# Shaping an antibody interface against an ATP synthase subunit domain

The target, an ATP synthase F1 delta/epsilon subunit N-terminal domain-containing protein from unclassified Candidatus Omnitrophota: MFKVTLLTPKEQLYIGLALKVILPTQEGEITILDFHQPILSRLAQGVISVDDRWLFKIKDGIAQMSGLELLGMVET

The starting antibody Fv: VH: DVQLKQSGPGLVQPSQSLSITCTVSGFSLTDYSVHWVRQSPGKGLEWLGVIWLDGETDYNAAFISRLTISKDNSKSQVFFKMNSLQANDTGIYYCGRAISAGRIDYWGQGTSVTVSS VL: DIQMTQTTSSLSASLGDRVTISCRASQDIDDFLNWYQQKPDGTVKLLIYYTSNLHSGVPSRFSGSGSGTDYSLTISNLEQEDIATYFCQQGLKLPATFGGGTKLEIK

Predicted complex (target, then binder):
Amino acid sequence: MFKVTLLTPKEQLYIGLALKVILPTQEGEITILDFHQPILSRLAQGVISVDDRWLFKIKDGIAQMSGLELLGMVET
Amino acid sequence: DVQLKQSGPGLVQPSQSLSITCTVSGFSLTDYSVHWVRQSPGKGLEWLGVIWLDGETDYNAAFISRLTISKDNSKSQVFFKMNSLQANDTGIYYCGRAISAGRIDYWGQGTSVTVSS
Amino acid sequence: DIQMTQTTSSLSASLGDRVTISCRASQDIDDFLNWYQQKPDGTVKLLIYYTSNLHSGVPSRFSGSGSGTDYSLTISNLEQEDIATYFCQQGLKLPATFGGGTKLEIK
């Protein structure tokens, strides 16, 4: 499990633990699991999925994975 | 390769229970949710429920009183049990793997279930 | 619950035709619309997800479009293997709900 924080300028979309996050990027969907290598990715328009259960439609954003924490700064 | 293989009885007497095992390969049940859908002549495709990555479940309200979904991650098996079957429960029952955007990207072969009168 | 409607229950077309199958939602589903193909033997496959994205391995003659409550699946250059029933499904809210299906036959 790793910590996930998804924010917009106005609100918190998700704060909690997760087993899997799927992020939309220009090159396609990427999957984040435990101990994923550090990344900083520009997000494309699409859907962020947390554990296949919580879905967030976004227009743009940035995601950073470091250690066991994923931070997403997105625009909906 | 991703596969979902279903086993279980095809003929069930009224008021008895239906049990189906969905055995998965090519992915881990800790990484993907598994959904159950049935197809019947009267109601077409109906979503029945889901077991999430962490083992929590959600059920269609019409079935919540008689449906139980569970899994064994180490055996790569998902278990479906529905009690008190009646004639209108006759149909084809599918398990399926879901991913982002609520889509079921791989389906089991289906289990044809007939509730005899 | 969100209801999904496919008003055309069956459709006949010739090889090489362009076919469009429609799907309507009872409320805005914000592009959370998937398309499935069910072959006569009962095999079900995902074709299109999130309105217009082609699932891996699906031929490019399949395409999806729509927004809000109105969605469609288009099959260009119809082939014999496209004989199947096509279902739309909304993935916005549980319970997931499906259209009644459109059976496609080659005449």

The site spans target strand residues K20, I22, E29, V47, S49, R53, L55 and K57, and loop residues M1, L19, L33, D51 and D52. Numbering is sequential along each chain. Binder residues and mutations carry VH or VL; unprefixed residues belong to the target.

All structures and outcomes here are computed, not measured. Each design modifies the best one so far, the incumbent, and is compared with it.

## 1. VH Y32R/L53Y

VH Y32, in CDR-H1, grazes K20 and D52, while VH L53, in CDR-H2, packs against L19, D51 and D52. The binder bearing both mutations is predicted to engage the target far less tightly than the incumbent. No reliable pose emerges. Added charge or added bulk could be responsible.

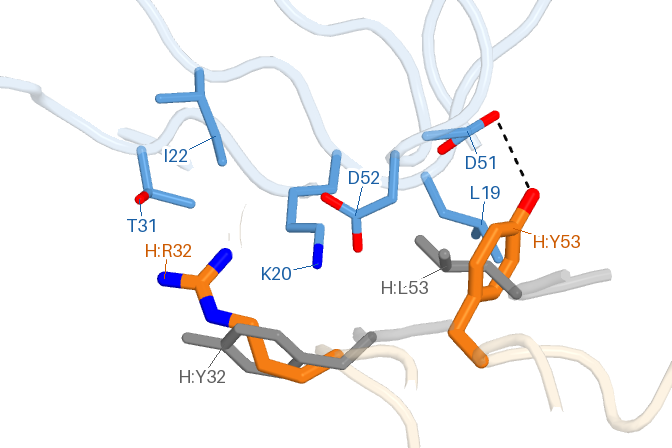
VH L53Y/Y32R near L19, K20, D51 and D52, with old side chains gray, new ones orange and target residues blue. Here and below, any dashes link polar atoms that lie close in one sampled model; the discussion ignores those that don't recur across predictions.

## 2. VH W52Y/D58K

In CDR-H2, VH W52 lies against D52 and R53, and VH D58 forms a salt bridge with R53. With these mutations, predicted affinity drops sharply. The complex cannot be modelled with confidence. Lysine may repel R53, and the smaller ring may cover less surface.

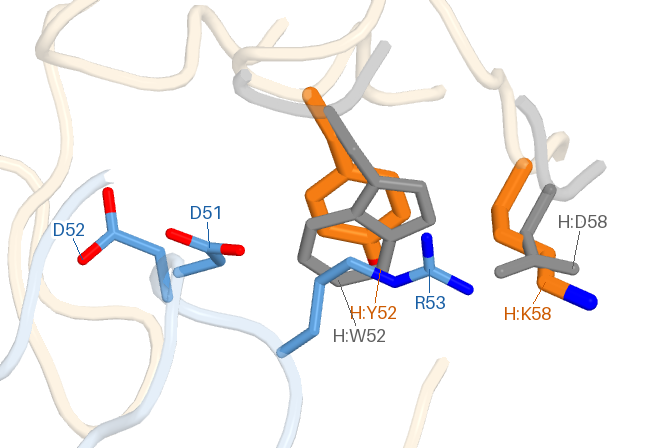
VH W52Y/D58K beside D51, D52 and R53.

## 3. VH S100Y/G102A

In CDR-H3, VH S100 contacts I22 and VH G102 brushes L55. For the binder carrying this pair, predicted association is favored over the incumbent, and both mutations are kept.

VH Y100 spreads across I22, E29, V47, S49, D52 and L55 and hydrogen-bonds to E29, whereas VH A102 makes no lasting contact. Tyrosine's ring and hydroxyl plausibly suit this mixed nonpolar and polar patch, although the mutations are not tested separately. The gain comes despite losing the VH S33 hydrogen bond to D52 and the VL D31 salt bridge to K57.

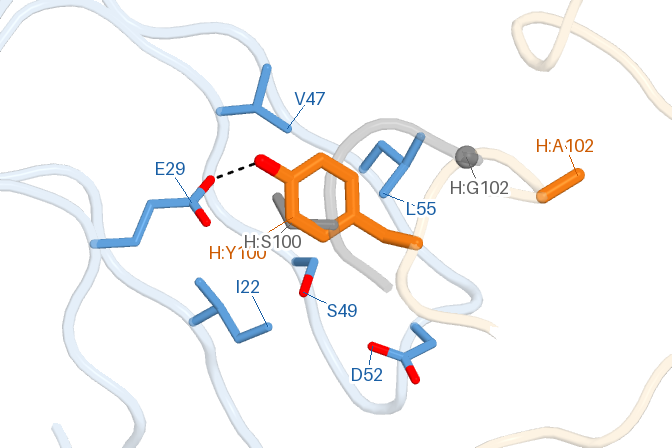
VH S100Y/G102A with I22, E29, V47, S49, D52 and L55.

## 4. VH L53W and VL D30W

VH L53 now rests against L19, K20, D51 and D52, and VL D30, in CDR-L1, pairs with K57. The change is predicted to be strongly destabilizing for binding. No dependable pose results. Tryptophan may crowd the leucine's position, and it cannot replace aspartate in a salt bridge.

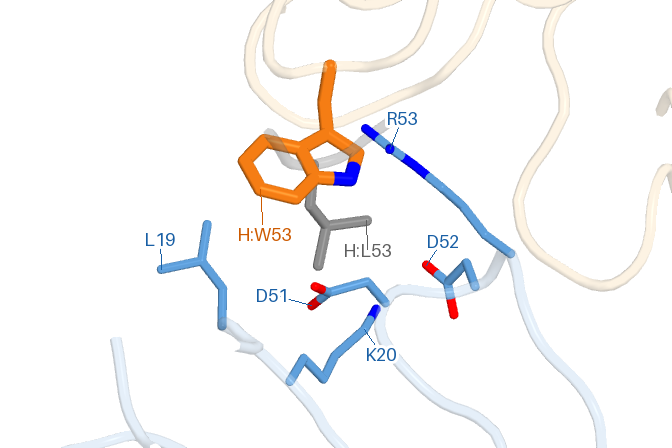
VH L53W near L19, K20, D51, D52 and R53.

## 5. VH W52D/Y100K

VH W52 covers D52 and R53, and VH Y100 spans the patch around I22 and V47. Modelled target engagement is greatly reduced relative to the incumbent. The binding geometry is uncertain, but exchanging two rings for charged groups probably sacrifices packing that new ion pairs cannot repay.

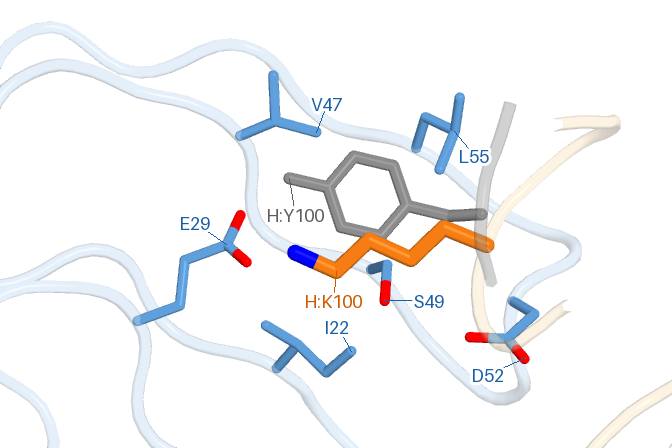
VH Y100K laid onto the earlier design's pose, with I22, E29, V47 and L55.

## 6. VH D31S and VL D30P

VH D31 makes a backbone hydrogen bond with K20, and VL D30 packs against K57 in a salt bridge. This binder is expected to engage the target less tightly than the incumbent. Serine preserves the hydrogen bond, but proline only skims K57. The missing charge pair is a plausible cause, though not an isolated one.

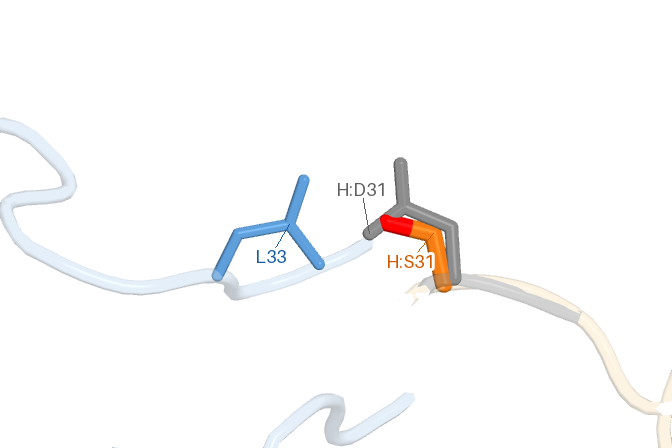
VH D31S beside L33.

## 7. VH Y32F/R103L

VH Y32 lightly contacts K20 and D52. VH R103, in CDR-H3, initially paired with E29 but only grazes it in the incumbent. As a result of these mutations, predicted affinity falls steeply. Phenylalanine keeps the light contacts, leucine has no consistent partner, and VH A101 gains a backbone hydrogen bond with D52. Such modest changes do not explain so large a loss.

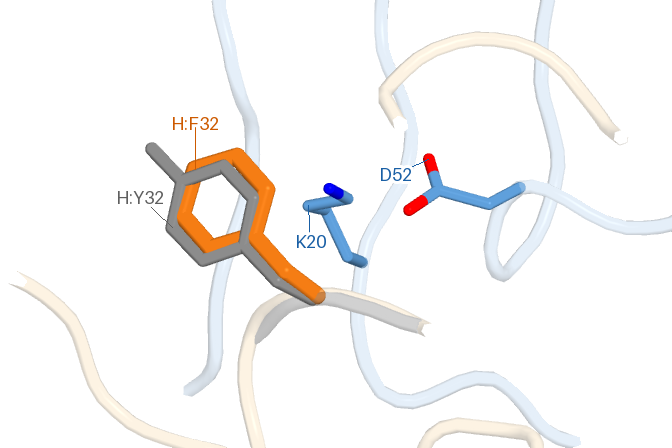
VH Y32F with K20 and D52.

## 8. VH I99E and VL Y50W

VH I99, in CDR-H3, brushes I22 and D52, while VL Y50, in CDR-L2, has lost its initial contact with V47. Predicted association is more favorable than for the incumbent, and both mutations carry forward.

VH E99 forms a salt bridge with K20 and packs against D52 despite their like charges. VL W50 reaches V47. VH A101 gains packing with L55 and a backbone-to-backbone hydrogen bond with D52, and VL D30 adds a backbone hydrogen bond to K57, though VH Y100 stops packing against D52. The ion pair, the larger ring or both may account for the benefit.

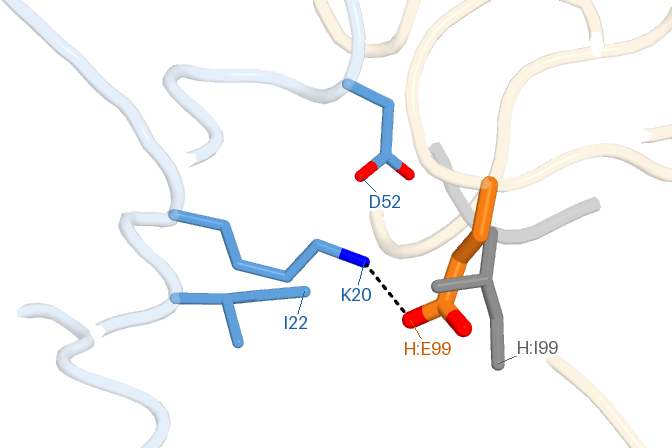
VH I99E with K20, I22 and D52.

## 9. VH W52V and VL W50F

VH W52 sits against D52 and R53, and VL W50 against V47. The computed verdict is heavily destabilizing for binding. Phenylalanine retains V47 and adds K57, but valine has no stable target contact, and the VH D58 salt bridge to R53 disappears. The damage therefore seems likelier to arise in CDR-H2.

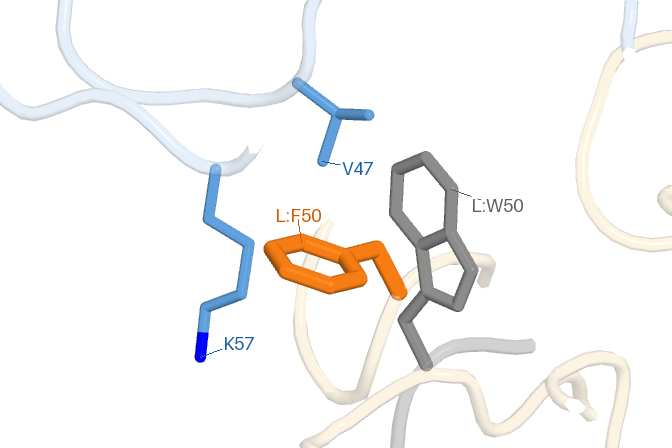
VL W50F with V47 and K57.

## 10. VH A101F

VH A101 touches L55, and its backbone hydrogen-bonds to that of D52. Predicted target engagement improves, making this design the incumbent.

Phenylalanine keeps both interactions and adds packing against R53. Elsewhere, VL F32 shifts from V47 to K57, and VH L53 loses D52. This lone mutation earns the credit, probably because a ring can cover both a leucine and the long arginine side chain.

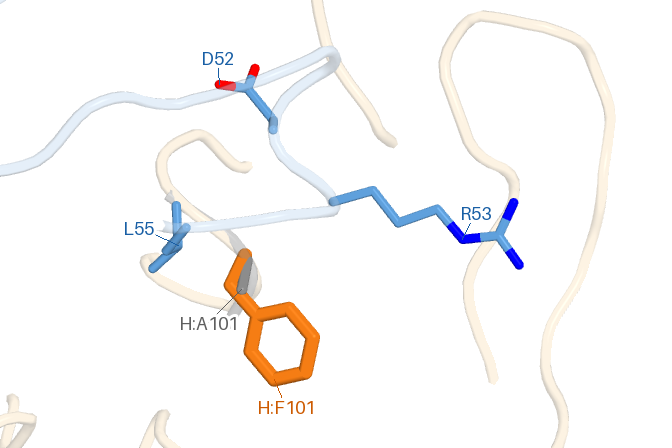
VH A101F with D52, R53 and L55.

## 11. VH W52L/Y100S

VH W52 contacts D52 and R53. VH Y100 covers I22, E29, V47, S49 and L55, with hydrogen bonds to E29 and, through backbone, D52. The double mutant is predicted to bind much less tightly than the incumbent.

Leucine retains only R53, serine keeps only the backbone bond, and VH D58 loses its salt bridge. Restored ion pairs from VH R103 to E29 and VL D31 to K57 apparently cannot compensate.

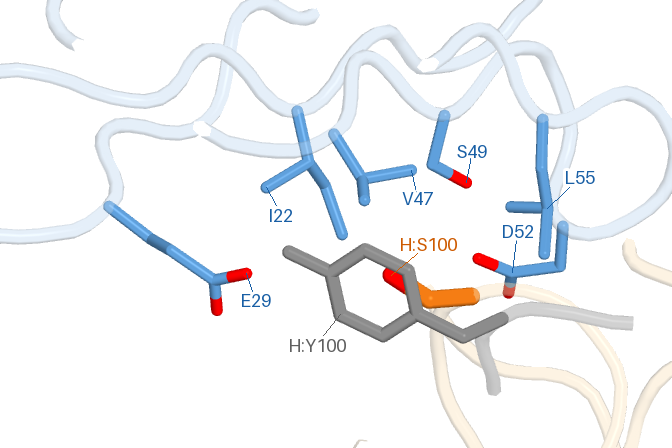
VH Y100S with I22, E29, V47, S49, D52 and L55.

## 12. VH D54N

VH D54, in CDR-H2, makes only glancing contact with M1 and L19. With this mutation, expected affinity decreases greatly. Asparagine still skims L19, and VH E56 gains a salt bridge with R53, while VL D30 loses its backbone bond to K57 and VL F32 its packing there. The local contacts offer little explanation; aspartate may support the loop's shape or the overall charge balance.

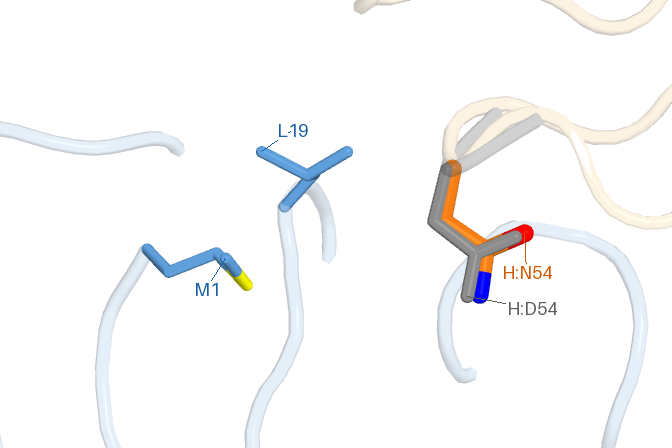
VH D54N with M1 and L19.

## 13. VH E99P/F101L

VH E99 pairs with K20 and packs against I22 and D52, while VH F101 covers R53 and L55. Modelled association is strongly disfavored relative to the incumbent. Proline forfeits the salt bridge, and leucine keeps L55 and the backbone bond but misses R53. The intervening VH Y100 loses I22 and E29, suggesting that the loop is seated differently.

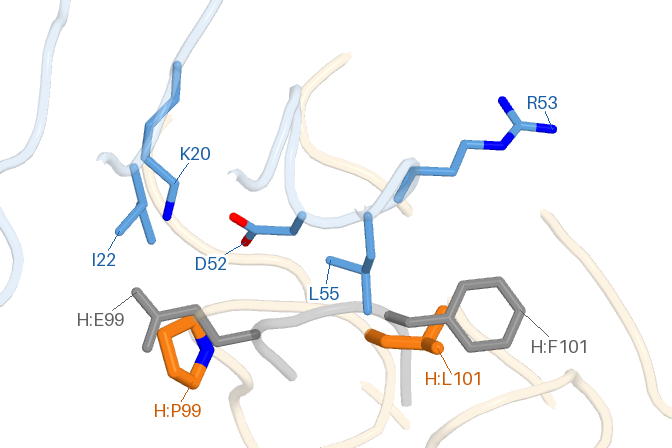
VH F101L/E99P with K20, I22, D52, R53 and L55.

## 14. VH W52H

VH W52 packs against D52 and R53. Its replacement is predicted to destabilize binding severely. Histidine touches only R53, the VH D58 salt bridge breaks, and VH E99 approaches the like-charged E29.

This single mutation shows that the position matters in itself. Tryptophan's broad ring may hold R53 in place for VH D58, an inference consistent with the same bridge vanishing in the valine and leucine designs.

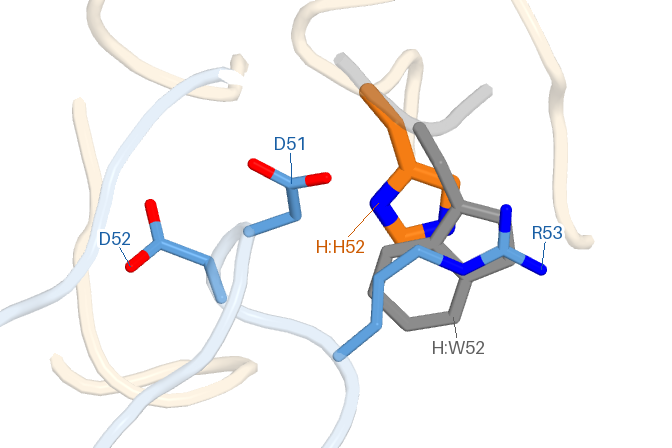
VH W52H with D51, D52 and R53.

## 15. VH Y100R/F101Y

VH Y100 spans I22, E29, V47, S49 and L55, and VH F101 lies against R53 and L55. Computed target engagement falls far below that of the incumbent. Arginine keeps I22 and forms a salt bridge with E29 but gives up V47, S49 and L55. VH Y101 preserves phenylalanine's contacts. Lost packing at VH position 100 is the likelier cause, although the added hydroxyl may also carry a cost.

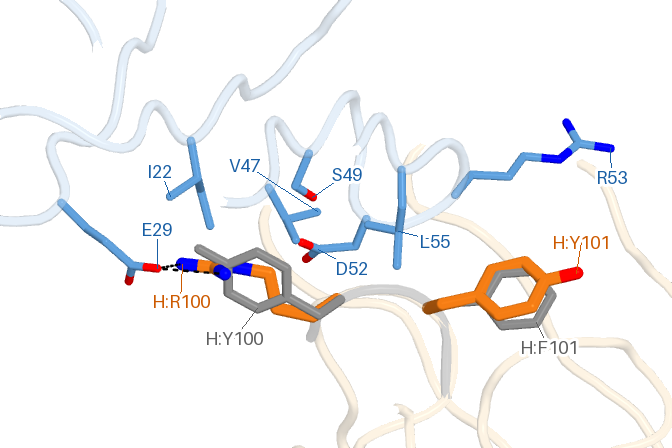
VH Y100R/F101Y with I22, E29, V47, R53 and L55.

## What the target wants from a binder

Design 10 is the best overall. It carries VH I99E/S100Y/A101F/G102A and VL Y50W, has a confidently modelled interface, and is predicted to bind far better than the starting Fv.

Its sequence: VH: DVQLKQSGPGLVQPSQSLSITCTVSGFSLTDYSVHWVRQSPGKGLEWLGVIWLDGETDYNAAFISRLTISKDNSKSQVFFKMNSLQANDTGIYYCGRAEYFARIDYWGQGTSVTVSS VL: DIQMTQTTSSLSASLGDRVTISCRASQDIDDFLNWYQQKPDGTVKLLIYWTSNLHSGVPSRFSGSGSGTDYSLTISNLEQEDIATYFCQQGLKLPATFGGGTKLEIK

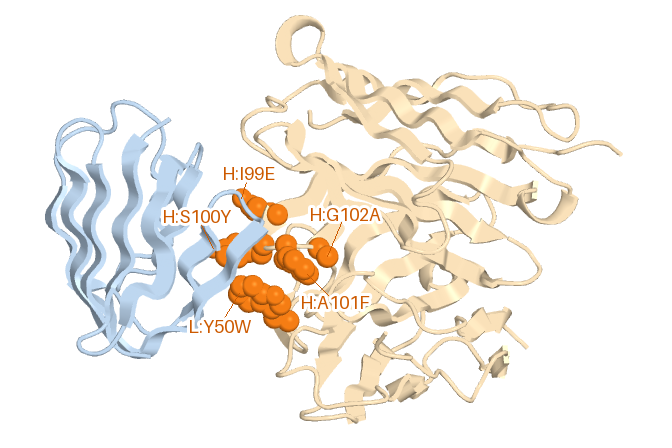
The final complex, with the target pale blue, the binder pale orange and side chains that differ from the start as orange spheres.

The predictions favor broad aromatic side chains: VH W52 over D52 and R53, VH Y100 across the I22, V47 and L55 patch with a hydrogen bond to E29, and VH F101 over R53 and L55. VL F32 and VL W50 extend this packing.

They also favor acidic partners for the target's basic residues: VH E99 for K20, VH D58 for R53 and VL D30 for K57. Of all these positions, only VH 52 and VH 101 are tested alone, so the other preferences are less certain.

The predictions discourage smaller residues at VH 52, serine or a positive charge at VH 100, and bulky rings in place of VH L53, though the last two rest on paired mutations. Slight contact does not make a residue safe to change: VH D54 hardly meets the target, yet even asparagine there brings a large predicted loss.